Q: A tryptophan, one of an adjacent pair in a loop, stands out at this site on 50S ribosomal protein L38e from the TACK group.

The target sequence, possibly one domain of the protein, is: MIYFSWWSEMPTEIKDVDEFIEISRRARYCLVKRLKDIVKLKLRTRRMLYTLKVKPSRTDEILKKIHCEVREI

The starting minibinder is: PSPLIRLLSDLDDIHDILVDRLRRAEREHGPNSPAARRVRAIMRIWRIIFRTVLRLVVEAEEAAEAAAAQHQ

Predicted structure:
Amino acid sequence: MIYFSWWSEMPTEIKDVDEFIEISRRARYCLVKRLKDIVKLKLRTRRMLYTLKVKPSRTDEILKKIHCEVREI
Amino acid sequence: PSPLIRLLSDLDDIHDILVDRLRRAEREHGPNSPAARRVRAIMRIWRIIFRTVLRLVVEAEEAAEAAAAQHQ
């Protein structure tokens, strides 16, 4: 049931950094949410929200590779 | 960011908490336990709210894009 699977899987966590960067090519923007022990990067594509959790020390390296507008929240 | 985008982000964070609670309930009490069933019920309500907020964000963004395209 592709229709229900797609909507019922929102939000979608991505665990592979390279996959996340590739999705960023078709994302409208990336939200950066810095929490105490982790940073959440959230890609907003046309109808989806994808989240990657990264260590604070790795965040700037990954953000340099993102292919869309970055917005801090 | 707009209040709707902040709300969407907060709902995404709540989902992480609910998933973690479900996994703990399943490990400690079993997958068909009352504890696991309660978390799943909360997650169904969460999903309705999340879909509604996401739809509002998508509609606002599509309207803004349509307005911007008038200059091309």

How are changes judged?

A: Each step is compared with the template, the best design so far. All structures and outcomes are computed predictions, not laboratory measurements. Changes are always in the binder.

Q: What is your call on L8→Y with D12→M: keep, cut or indifferent?

A: Cut; predicted binding is far worse. In helix 1, L8 rests against target L49, while D12 forms a salt bridge with target K42 and a hydrogen bond with T51. The variant cannot be placed reliably, so neither change can be singled out.

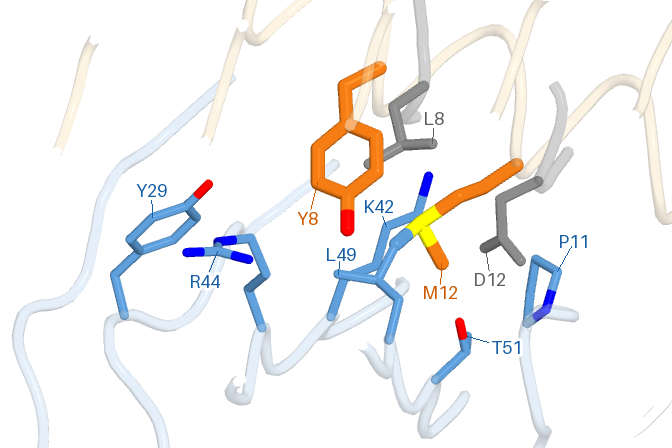
L8→Y and D12→M near target K42, L49 and T51, with old side chains gray, new ones orange and target residues blue. In every panel, a dashed line is a polar contact in that particular model; some don't hold up in repeat predictions, and the text doesn't count them.

Q: How does L54→E fare against the template?

A: It is predicted to fare worse. L54, in helix 2, grazes target M10, R44 and R47. Glutamate pairs with R44, but binder S9 loses its hydrogen bonds to target K42. The new salt bridge apparently does not repay the disturbance.

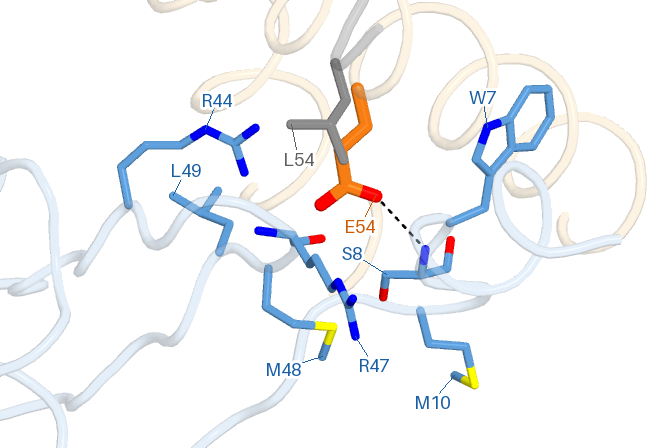
L54→E near target M10, R44 and R47.

Q: Does W46→H with F50→Y lose affinity?

A: No, it gains predicted affinity and becomes the template. In helix 2, position 46 lets go of target P11, and position 50 keeps M10 but leaves P11 and L49. Binder V57 and V58 now meet target R44 and R47, so the helix may settle better, though neither change is isolated.

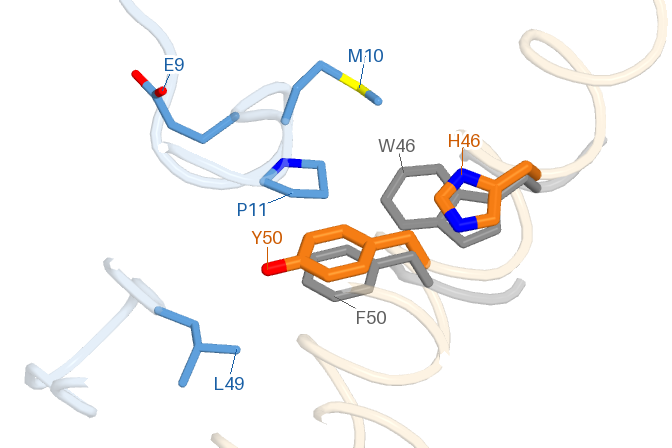
W46→H and F50→Y near target M10, P11 and L49.

Q: What do you predict for L54→E on this template?

A: Probably far weaker engagement. Leucine brushes target R44 and R47, whereas glutamate only skims L49, with no salt bridge. Binder S9, D12 and D13 also lose packing. Despite the arginines, this spot seems to prefer a nonpolar side chain.

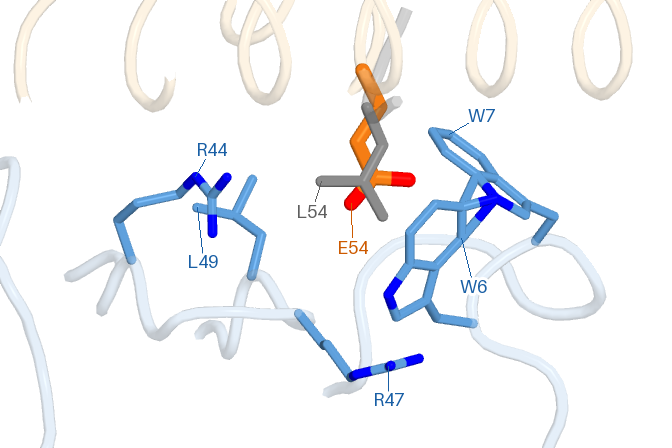
L54→E near target R44, R47 and L49.

Q: If built, would R51→S beat the template?

A: Probably not; they are predicted to be about even. R51 in helix 2 lies against target W7, and serine holds no lasting contact, suggesting that this packing adds little here.

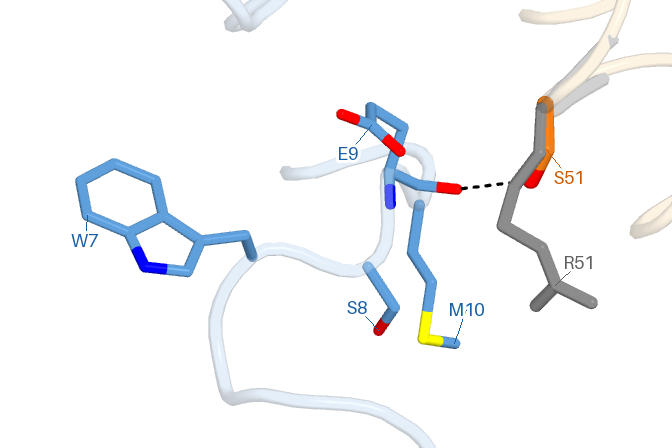
R51→S near target W7 and M10.

Q: Should I expect D16→E, Y50→F and L54→F together to boost binding?

A: Yes, a boost is predicted, and all three carry forward. E16 keeps the salt bridges to target K40 and K53, and position 50 shifts from target M10 to L49. F54 spreads across target R44, R46, R47 and M48. Its broad ring plausibly suits those long side chains, but the gain belongs to the set.

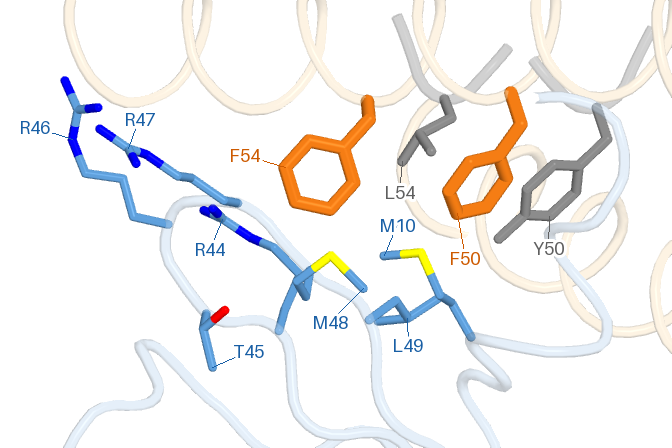
Y50→F and L54→F near target R44, R46, R47, M48 and L49.

Q: Keep, cut or indifferent on D10→N, D13→S and E62→F?

A: Cut; modelled binding worsens. D10 loses its salt bridge to target K33, and D13 trades bridges to K33, K40 and K42 for a hydrogen bond to K33. Binder position 62 has no stable partner either way. Removing negative charge opposite the lysines is the likely cost.

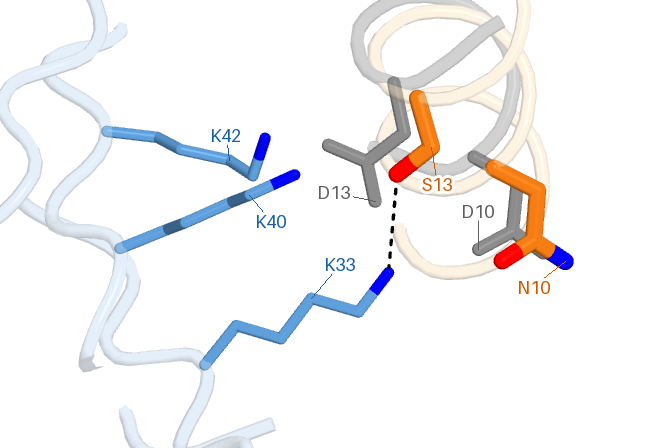
D10→N and D13→S near target K33, K40 and K42.

Q: How does I5→V compare?

A: It is predicted to fare about equally, so I5 stays. Both side chains reach target L31 from helix 1, and the smaller one seems sufficient.

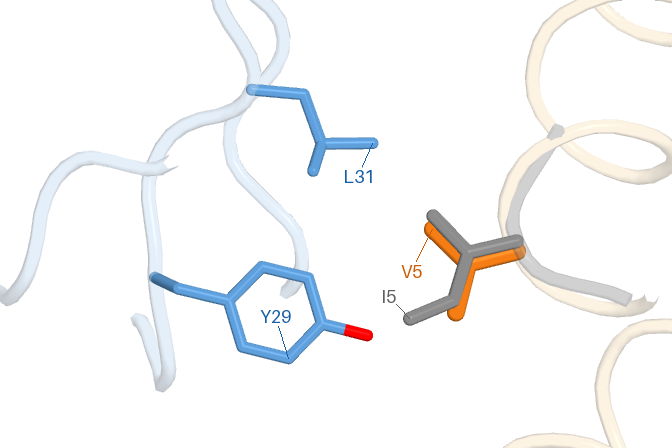
I5→V near target Y29 and L31, with the old binder laid onto the new pose.

Q: Does H15→F cost affinity?

A: No, predicted affinity is roughly preserved. H15 in helix 1 only brushes target W7 and T12, and phenylalanine finds no consistent partner. The template stands.

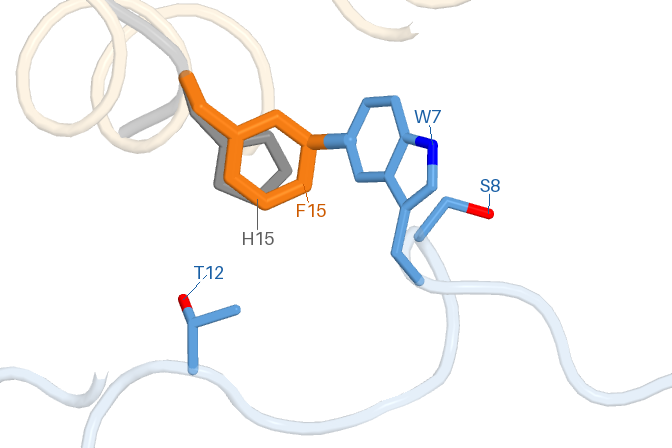
H15→F near target W7, S8 and T12.

Q: What would E61→L do to engagement?

A: Weaker engagement is expected. E61 in helix 2 leans on target Y29, hydrogen-bonds to it and pairs with R44. Leucine can make neither polar interaction and loses the packing too.

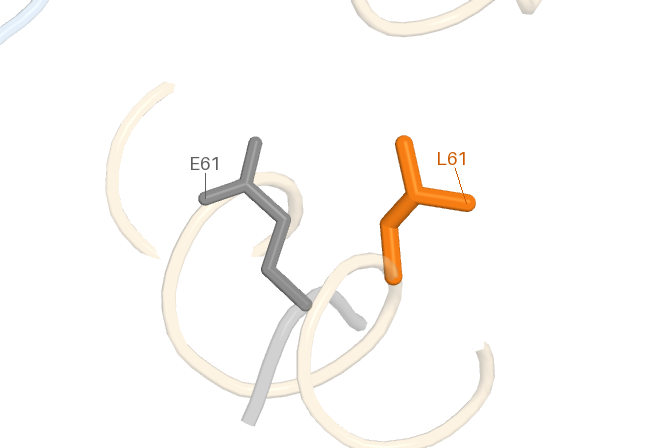
E61→L, with the old binder laid onto the new pose and no target residue close enough to draw.

Q: Would a D12→S variant outdo the template?

A: Most likely, yes; predicted binding improves, making it the new template. Aspartate contacts target K42, L49 and T51. Serine swaps the K42 salt bridge for a hydrogen bond and nestles against P11, while binder F50 gains target M10. A smaller polar residue may simply fit better.

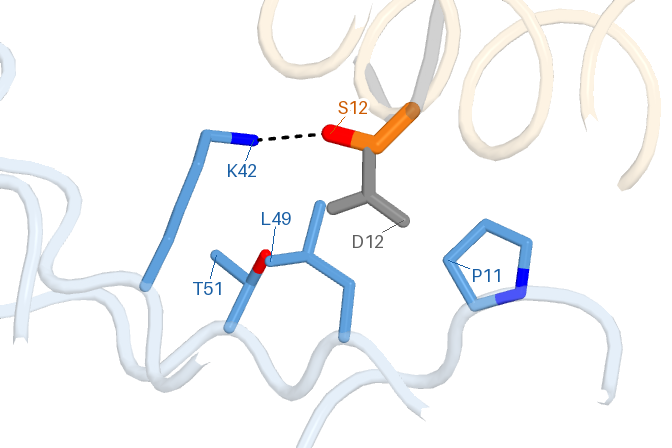
D12→S near target P11, K42, L49 and T51, with the old binder laid onto the new pose.

Q: Is a boost likely from I5→R with F50→Y?

A: No, expect about the same binding. R5 leaves target L31 and hydrogen-bonds to Y29, but lies against the similarly charged R71, which may offset that. Y50 covers target M10 and P11 just as phenylalanine does. Neither change is kept.

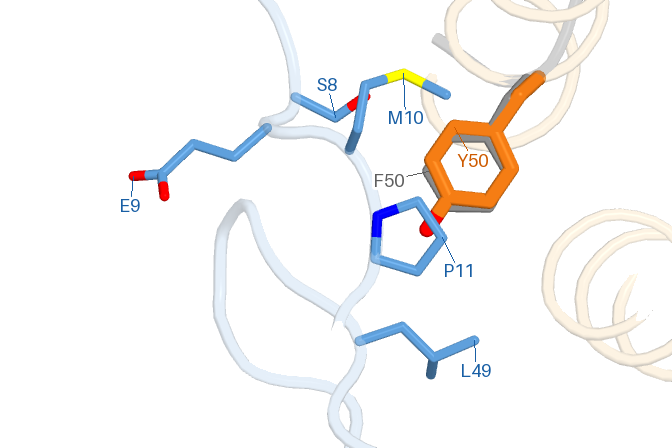
F50→Y near target M10 and P11.

Q: Your call on P1→Q with V58→L?

A: Indifferent; predicted binding is flat. At the binder's N-terminal loop, either residue touches target I73. In helix 2, valine's packing against target W6 gives way to glancing contacts with W6, R44 and R46.

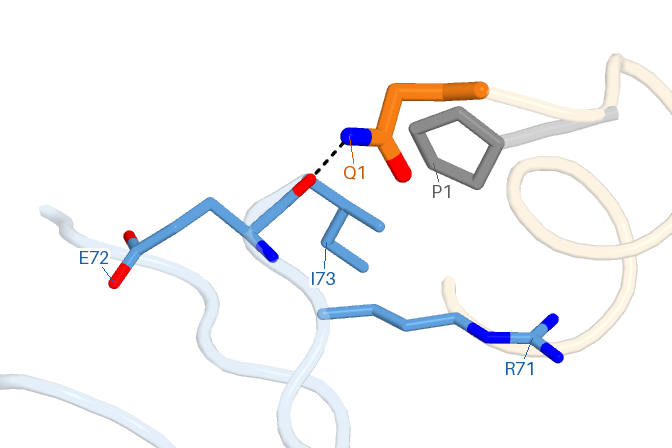
P1→Q near target R71, E72 and I73.

Q: How does E61→T fare?

A: Worse, by prediction. Threonine touches target R28 but gives up Y29 and R44. Since leucine also falls short, this position probably needs glutamate's reach and charge.

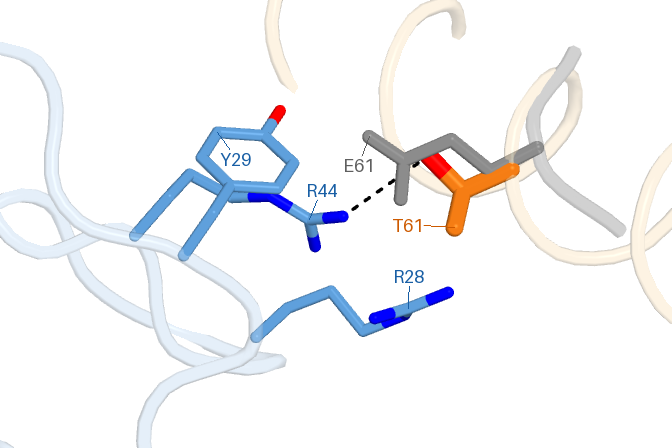
E61→T near target R28, Y29 and R44.

Q: Does E65→Y lose affinity?

A: No, computed affinity holds about level, and E65 stays. Its salt bridge from helix 2 to target R28 disappears with nothing in its place, so that pairing looks dispensable.

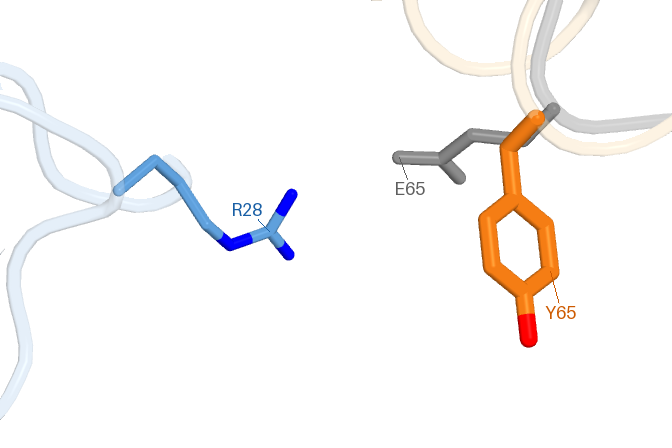
E65→Y near target R28.

Q: What is the consequence of S9→N, F54→G and V58→L?

A: Far weaker engagement is predicted. F54 sits among target W6, S8, R44, R46, R47 and M48, whereas glycine merely grazes W7. N9 adds hydrogen bonds to target K42, and L58 reaches W6 and R46. Losing the ring is the likeliest cause, and glycine may also loosen the helix, though this change is not isolated.

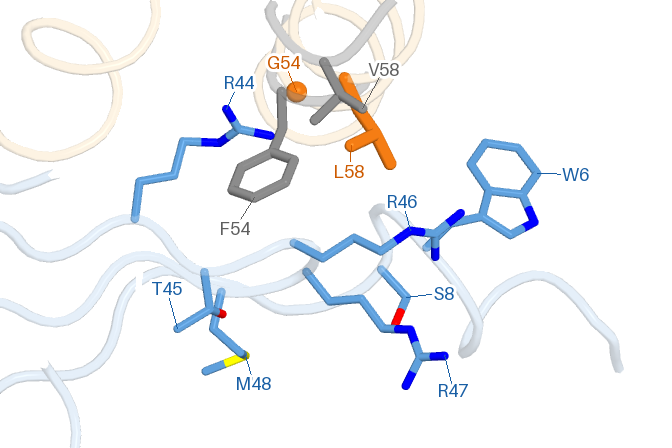
F54→G and V58→L near target W6, R44, R46, R47 and M48.

Q: Would L8→R with R55→K beat the template?

A: Probably not; it is predicted to fall far short. L8 lightly touches target R44 and L49; arginine hydrogen-bonds to target Y29 but puts positive charge beside R44. In helix 2, K55 loses arginine's packing with target F4 and W6 and its hydrogen bond to the W6 backbone. Either change could be responsible.

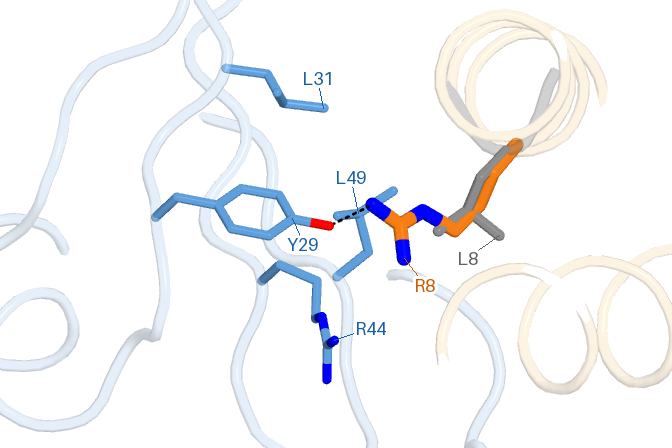
L8→R near target Y29, R44 and L49.

Q: Should P1→Q alone boost binding?

A: No, expect no real change. Glutamine keeps target I73 and adds R71 without evident benefit, so proline stays.

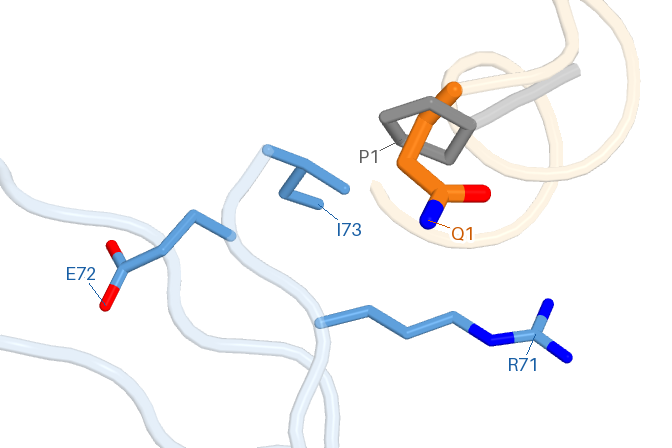
P1→Q near target R71 and I73.

Q: Keep, cut or indifferent on F50→W?

A: Indifferent; modelled binding is flat. Tryptophan retains target M10 and P11, adds L49, and hydrogen-bonds to S8 and the E9 backbone. The contacts do not explain why this brings no gain.

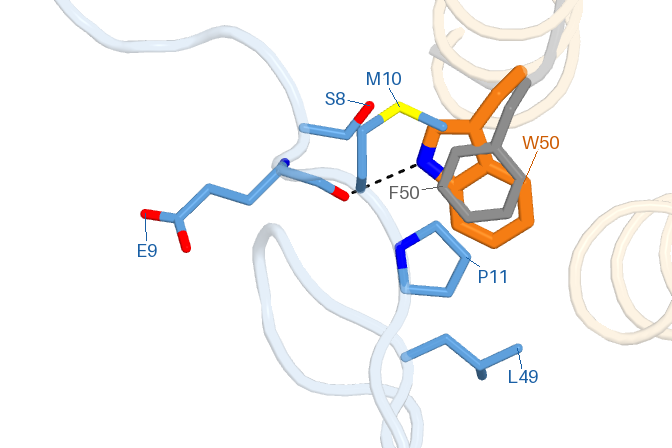
F50→W near target S8, E9, M10, P11 and L49.

Q: Which design is best overall?

A: The one carrying D12→S, D16→E, W46→H and L54→F, with position 50 back at phenylalanine. Its interface is confidently modelled, and its predicted binding is far better than the start's.

Its sequence is: PSPLIRLLSDLSDIHEILVDRLRRAEREHGPNSPAARRVRAIMRIHRIIFRTVFRLVVEAEEAAEAAAAQHQ

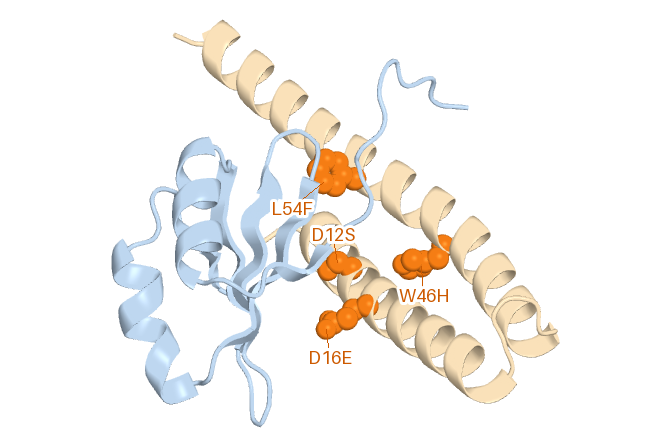
The final complex, with the target pale blue, the binder pale orange and side chains that differ from the start as orange spheres.

Q: What does this target want from a binder?

A: On helix 1, the predictions favor acidic residues at 10, 13 and 16, facing target K33, K40, K42 and K53, and a small polar serine at 12. On helix 2, they favor phenylalanine at 54 against target W6 and the arginines around M48, arginine at 55 beside target F4 and W6, and glutamate at 61 for target Y29 and R44. Single changes support S12 and E61; the other preferences rest largely on combined changes.

Binder positions 1, 5, 15, 51 and 65 tolerate the replacements tried, and 50 accepts different aromatic rings. The predictions disfavor glutamate or glycine at 54, replacing E61, neutralizing D10 and D13 together and, less certainly, tyrosine or arginine at 8.